The target is a helix-turn-helix transcriptional regulator from Gammaproteobacteria.

Target sequence: MSDYNVYSRHCPARLFFDRLAERWVLLIIGLLRQQPTLRFNEIKREVDGISQKVLSQKLKLLERDGLVAREVYPSMPVRVEYRLTELGRSYADTIEQVSQWAQQHVETLLAAQLRFDETQAAEEQERARPPLRFLSPLNKPANPGNNKNGE

Starting minibinder sequence: SPVTPDEYRDLLLETLASGDDAAIELLPAIEEEIPYFSEEQLARLEAVLAKSGPASRPFREVAHKFFGEEELDALRRDFFEKIAAAREAQAQ

None of these binders was made or tested; all structures and binding effects are computed predictions.

## Mutant 1

The starting design is the first template, the running best against which a mutant is compared. Its loop residue Phe67 rests against target Gln52. Is predicted binding up, down or flat after p.Phe67Met?

Result: Up, and this mutant becomes the template. Met67 still meets Gln52, while binder Phe66 and Glu71 gain hydrogen bonds to the target. A flexible hydrophobic side chain may help its neighbours settle.

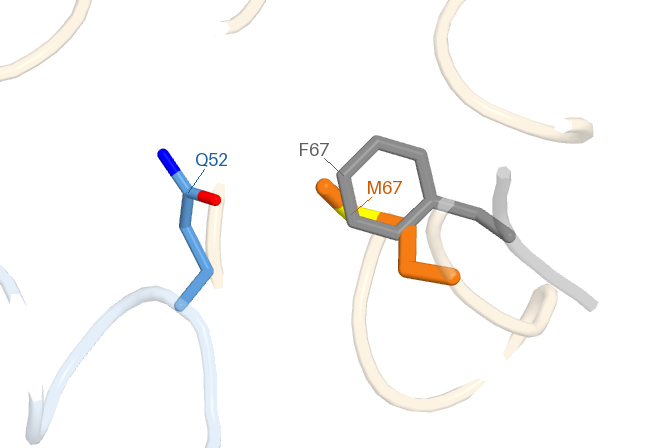
The p.Phe67Met site, with the old side chain gray, the new one orange and target Gln52 blue. Here and below, any dashes link polar atoms that lie close in one sampled model; a bond that most other predictions lack is treated as absent in the text.

## Mutant 2

Binder Glu31, in helix 2, forms a salt bridge with target Lys60. How does p.Glu31Tyr alter the modelled interaction?

Result: It is diminished, and the template stays. No reliable bound arrangement emerges, possibly because the charge pair is lost.

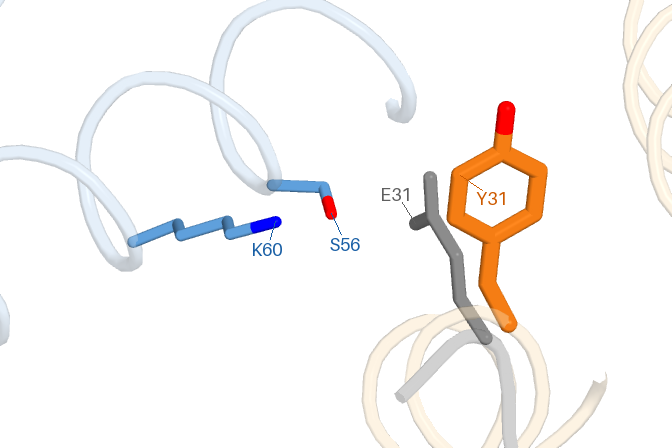
The p.Glu31Tyr site with target Ser56 and Lys60.

## Mutant 3

The binder's loop residue Met67 touches target Gln52. Does p.Met67Ser leave predicted binding unchanged?

Result: No, it goes down, so Met67 stays. Serine makes no stable target contact and is probably too small and polar to replace methionine.

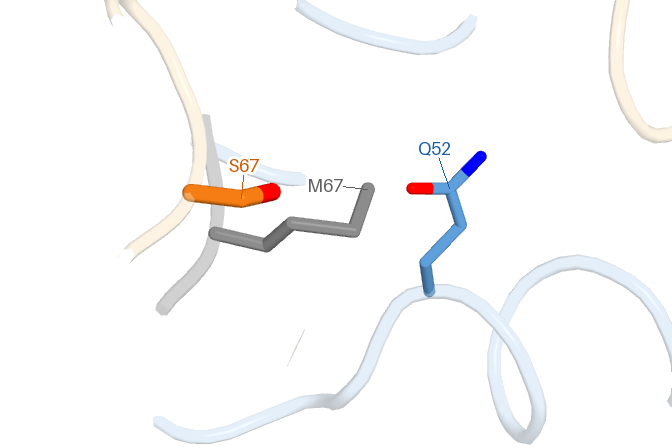
The p.Met67Ser site with target Gln52.

## Mutant 4

Binder Ala29, in helix 2, only grazes target Arg70. Does p.Ala29Asp improve complementarity at the interface?

Result: No, predicted binding worsens, and the mutation is dropped. The complex cannot be modelled with confidence. Despite the nearby arginine, partly burying a carboxylate here may be costly.

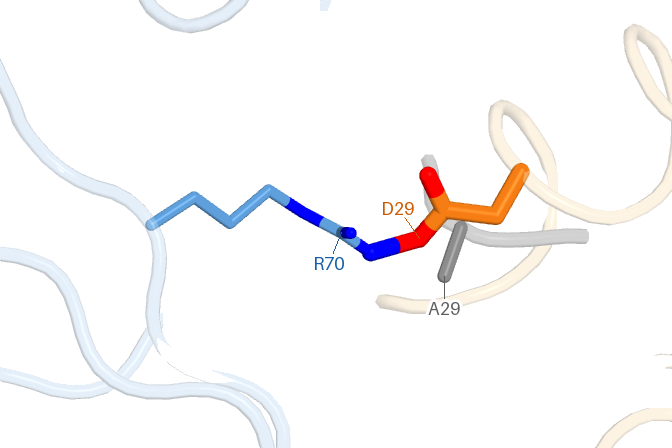
The p.Ala29Asp site with target Arg70.

## Mutant 5

Binder Ala22, in helix 2, lies against Pro77 in a target loop. What does p.Ala22Arg do to the predicted interaction?

Result: It loosens it, so Ala22 stays. The new arginine sits near target Arg39 and Arg79, which suggests repulsion between positive charges.

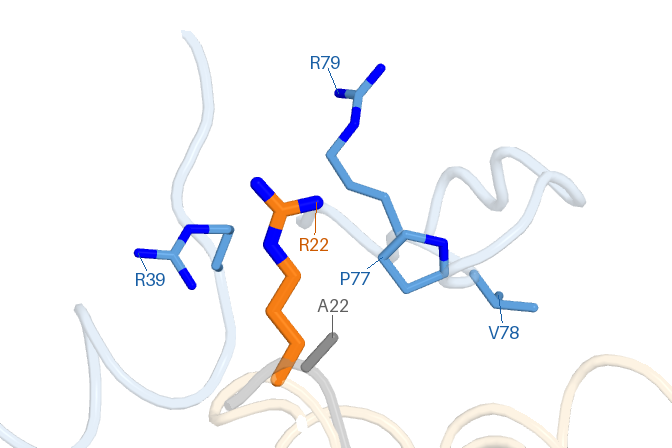
The p.Ala22Arg site with target Arg39, Pro77, Val78 and Arg79.

## Mutant 6

Binder Glu25, in helix 2, forms a salt bridge with target Arg39, touches Phe40 and hydrogen-bonds to Asn41. Is predicted binding up, down or flat after p.Glu25Gln?

Result: Sharply down, and the template stays. The binder has no dependable placement. Glutamine is similar in size but neutral, so the negative charge probably matters.

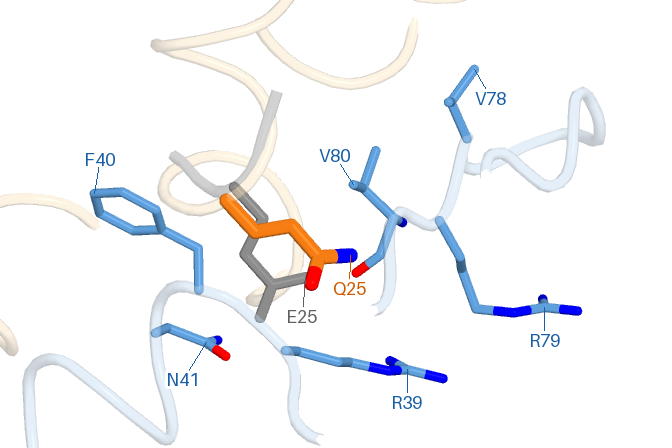
The p.Glu25Gln site with target residues including Arg39, Phe40 and Asn41.

## Mutant 7

Binder Phe66, in helix 4, contacts target Asn41 and makes a backbone hydrogen bond to target Lys44. How does p.Phe66Tyr alter the modelled interaction?

Result: It is essentially unaltered, and Phe66 is kept. Tyrosine preserves both contacts, and its hydroxyl appears to add little.

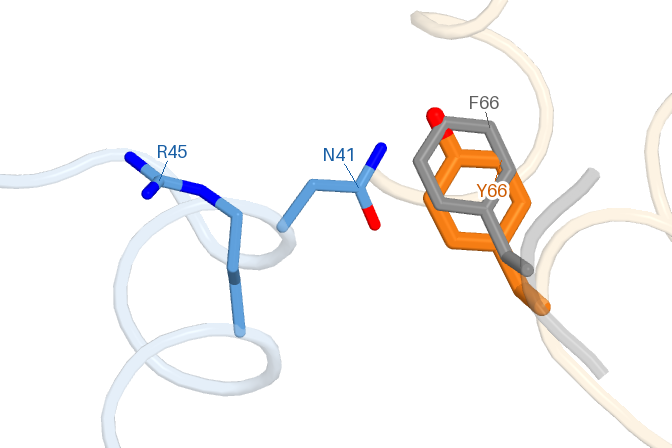
The p.Phe66Tyr site with target Asn41 and Arg45.

## Mutant 8

In the template, loop residue Met67 leans on target Gln52. Does p.Met67Arg leave predicted binding unchanged?

Result: No, it falls steeply, so Met67 stays. No trustworthy bound structure results. A positive charge may be unwelcome near target Lys44.

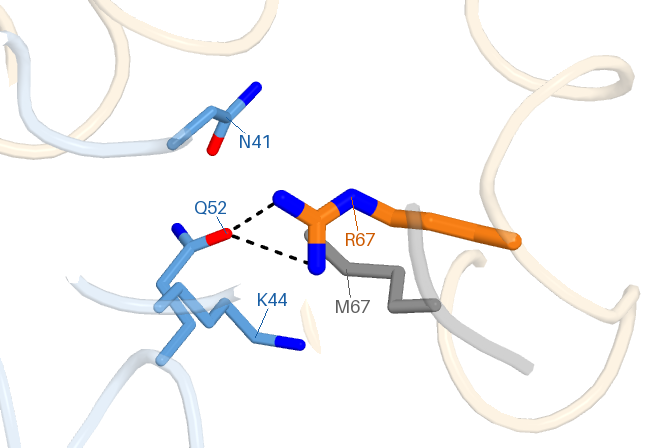
The p.Met67Arg site with target Asn41, Lys44 and Gln52.

## Mutant 9

Binder Glu25 lies against target Arg39, Phe40 and Asn41, pairing its charge with the arginine. Does p.Glu25Asp improve complementarity?

Result: Yes, predicted binding improves greatly, and this mutant becomes the template. Asp25 loses the salt bridge but touches the same residues and hydrogen-bonds to both the backbone and side chain of Asn41. Binder Ile24 now reaches target Phe40, and binder Glu71 pairs with target Lys44. The shorter acid may allow closer seating while retaining the charge.

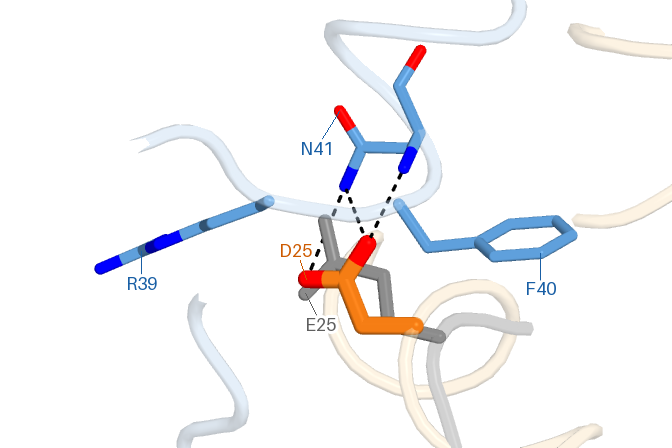
The p.Glu25Asp site with target Arg39, Phe40 and Asn41.

## Mutant 10

Binder Glu14, in helix 1, touches Met76 in a target loop. What does p.Glu14Asp do to the predicted interaction?

Result: Nothing notable; the interaction holds and Glu14 stays. Aspartate also reaches Met76, so the extra length seems unimportant.

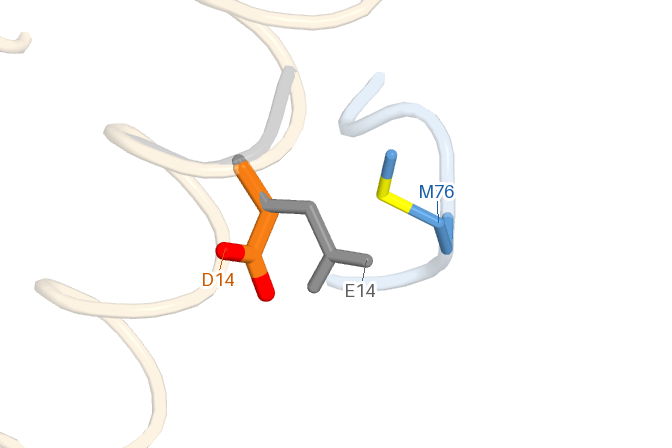
The p.Glu14Asp site with target Met76.

## Mutant 11

Binder Tyr8, in helix 1, rests on Val72 in a target strand. Is predicted binding up, down or flat after p.Tyr8Ile?

Result: Far down, so Tyr8 stays. Isoleucine merely brushes target Pro74, and binder Ile24 and Asp25 lose contact with target Phe40. It probably lacks the reach of the aromatic ring.

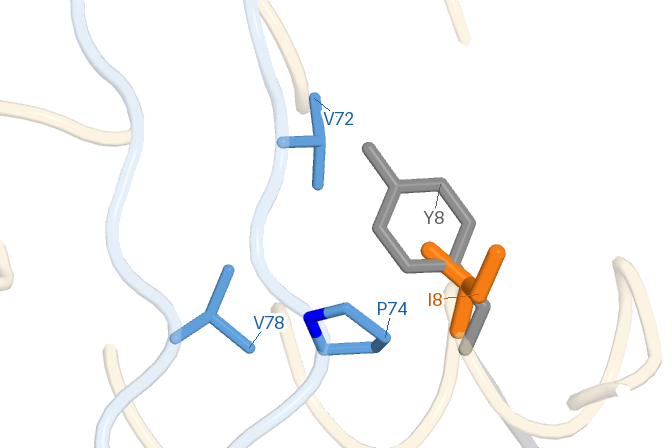
The p.Tyr8Ile site with target Val72, Pro74 and Val78.

## Mutant 12

Binder Thr15, in helix 1, contacts target Pro77 and hydrogen-bonds to the backbone of target Val78. How does p.Thr15Phe alter the modelled interaction?

Result: It is greatly diminished, so Thr15 stays. Phenylalanine still meets Pro77 but has no hydroxyl for the hydrogen bond. Binder Leu11, Leu12 and Ala22 lose contacts along the same target loop, perhaps displaced by the ring's bulk.

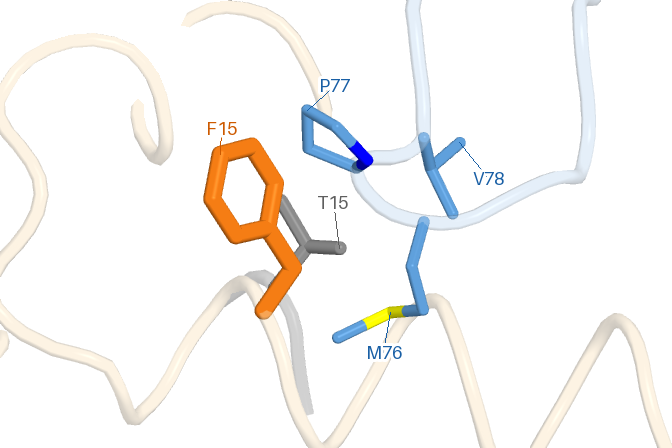
The p.Thr15Phe site with target Met76, Pro77 and Val78.

## Mutant 13

Binder Met67 still sits against target Gln52. Does p.Met67Leu leave predicted binding unchanged?

Result: Yes, roughly unchanged, and Met67 is kept. Leucine touches target Lys44 instead. Although some helix 2 contacts are lost, another medium-sized hydrophobic residue seems acceptable in this loop.

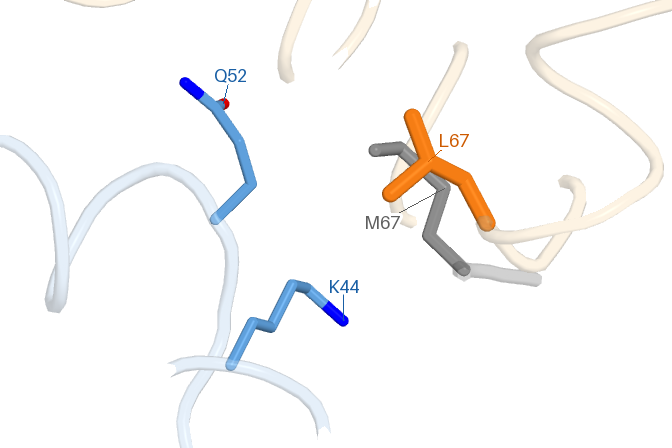
The p.Met67Leu site with target Lys44 and Gln52.

## Mutant 14

Binder Glu71, in helix 5, forms a salt bridge with target Lys44, touches Ser51 and hydrogen-bonds to the Gln52 backbone. Does p.Glu71His improve complementarity?

Result: No, predicted binding is much worse, so Glu71 stays. Histidine only skims Gln52 and apparently cannot reproduce the carboxylate's polar contacts.

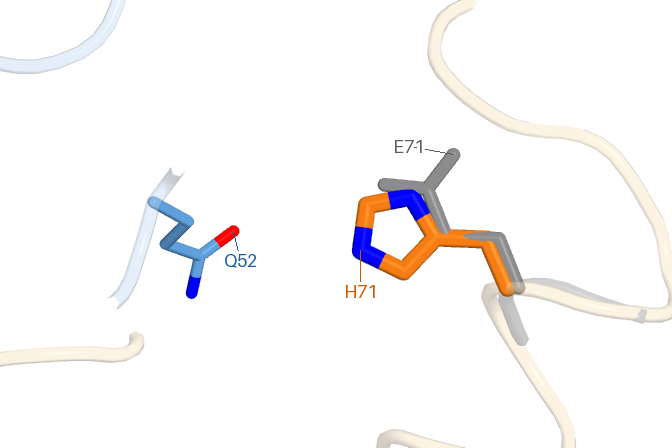
The p.Glu71His site with target Gln52, the old binder overlaid on the new pose.

## Mutant 15

Binder Asp21, in helix 2, has only marginal contact with target Asn41 and Arg45. What does p.Asp21His do to the predicted interaction?

Result: It loosens it severely, so Asp21 stays. Histidine finds no lasting contact, and binder Asp25 loses a hydrogen bond to Asn41. An acid near Arg45 may help position the helix through electrostatic attraction.

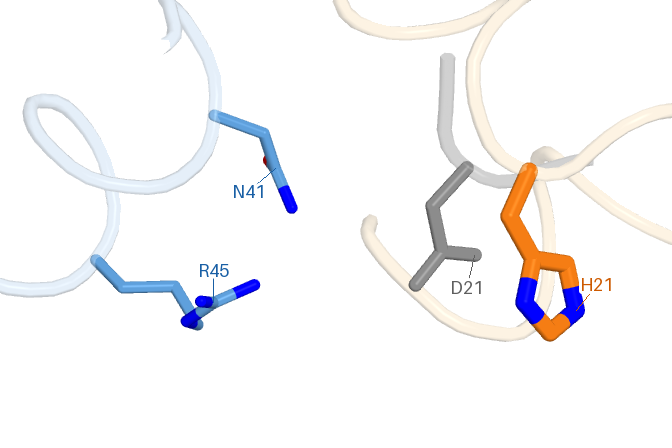
The p.Asp21His site with target Asn41 and Arg45.

## Mutant 16

Binder Ala29, in helix 2, scarcely reaches target Arg70. Is predicted binding up, down or flat after p.Ala29Leu?

Result: Up, and this mutant becomes the template. Leucine nestles against target strand residues Arg70, Val72 and Val80, probably filling a largely nonpolar gap. Binder Asp21 and Asp78 also gain salt bridges to target Arg45 and Lys53, respectively.

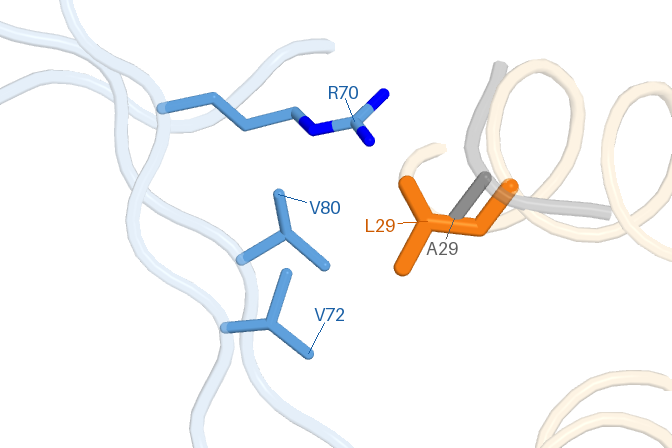
The p.Ala29Leu site with target Arg70, Val72 and Val80.

## Mutant 17

Binder Glu71 retains its contacts with target Lys44, Ser51 and the Gln52 backbone. How does p.Glu71Phe alter the modelled interaction?

Result: It is diminished, and the template stays. Phenylalanine has no consistent target partner, probably because a nonpolar ring offers neither the salt bridge nor the hydrogen bond.

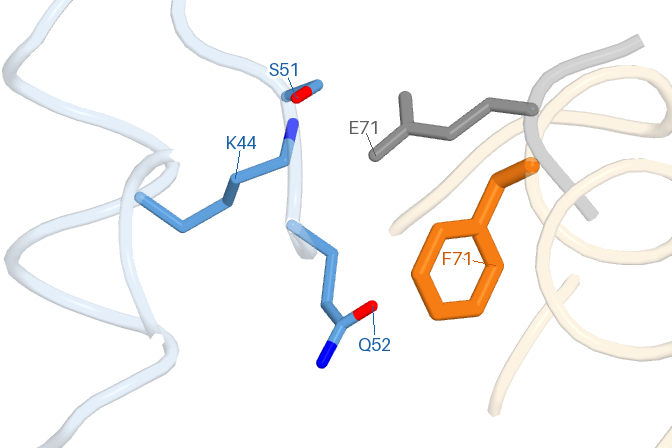
The p.Glu71Phe site with target Lys44, Ser51 and Gln52.

## The best design

The best design carries p.Glu25Asp+p.Ala29Leu+p.Phe67Met and is predicted to bind far better than the starting design.

Final sequence: SPVTPDEYRDLLLETLASGDDAAIDLLPLIEEEIPYFSEEQLARLEAVLAKSGPASRPFREVAHKFMGEEELDALRRDFFEKIAAAREAQAQ

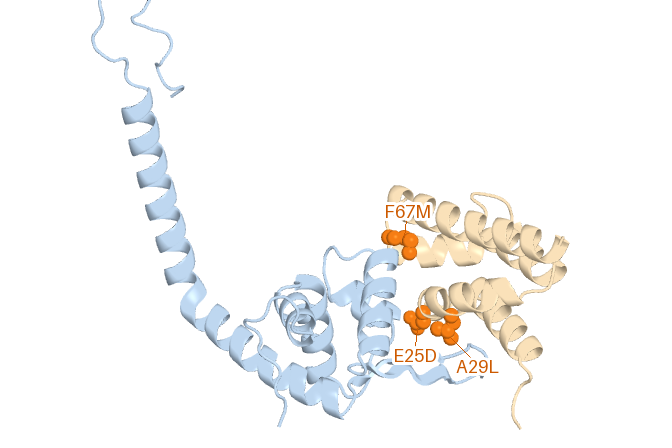
The whole final complex, with the target pale blue, the binder pale orange and the changed side chains as orange spheres.

## What this target wants

The predictions favor acidic binder residues facing the target's basic surface: Asp25 beside Arg39 and Asn41, Asp21 at Arg45, and Glu71 at Lys44. Length matters at position 25, where aspartate outperforms glutamate, and binder Glu31 also appears worth keeping.

They also favor well-fitted nonpolar contacts: binder Leu29 and Tyr8 on the target strands around Val72, and methionine or leucine at binder position 67. The target's Pro77–Val78 loop suits the small, hydrogen-bonding Thr15. Binder positions 14 and 66 tolerate the conservative changes tried.

The predictions argue against removing the acids at binder positions 21, 25, 31 and 71. They also disfavor arginine at 22 or 67, serine at 67, aspartate at 29, isoleucine at 8 and a bulky ring at 15.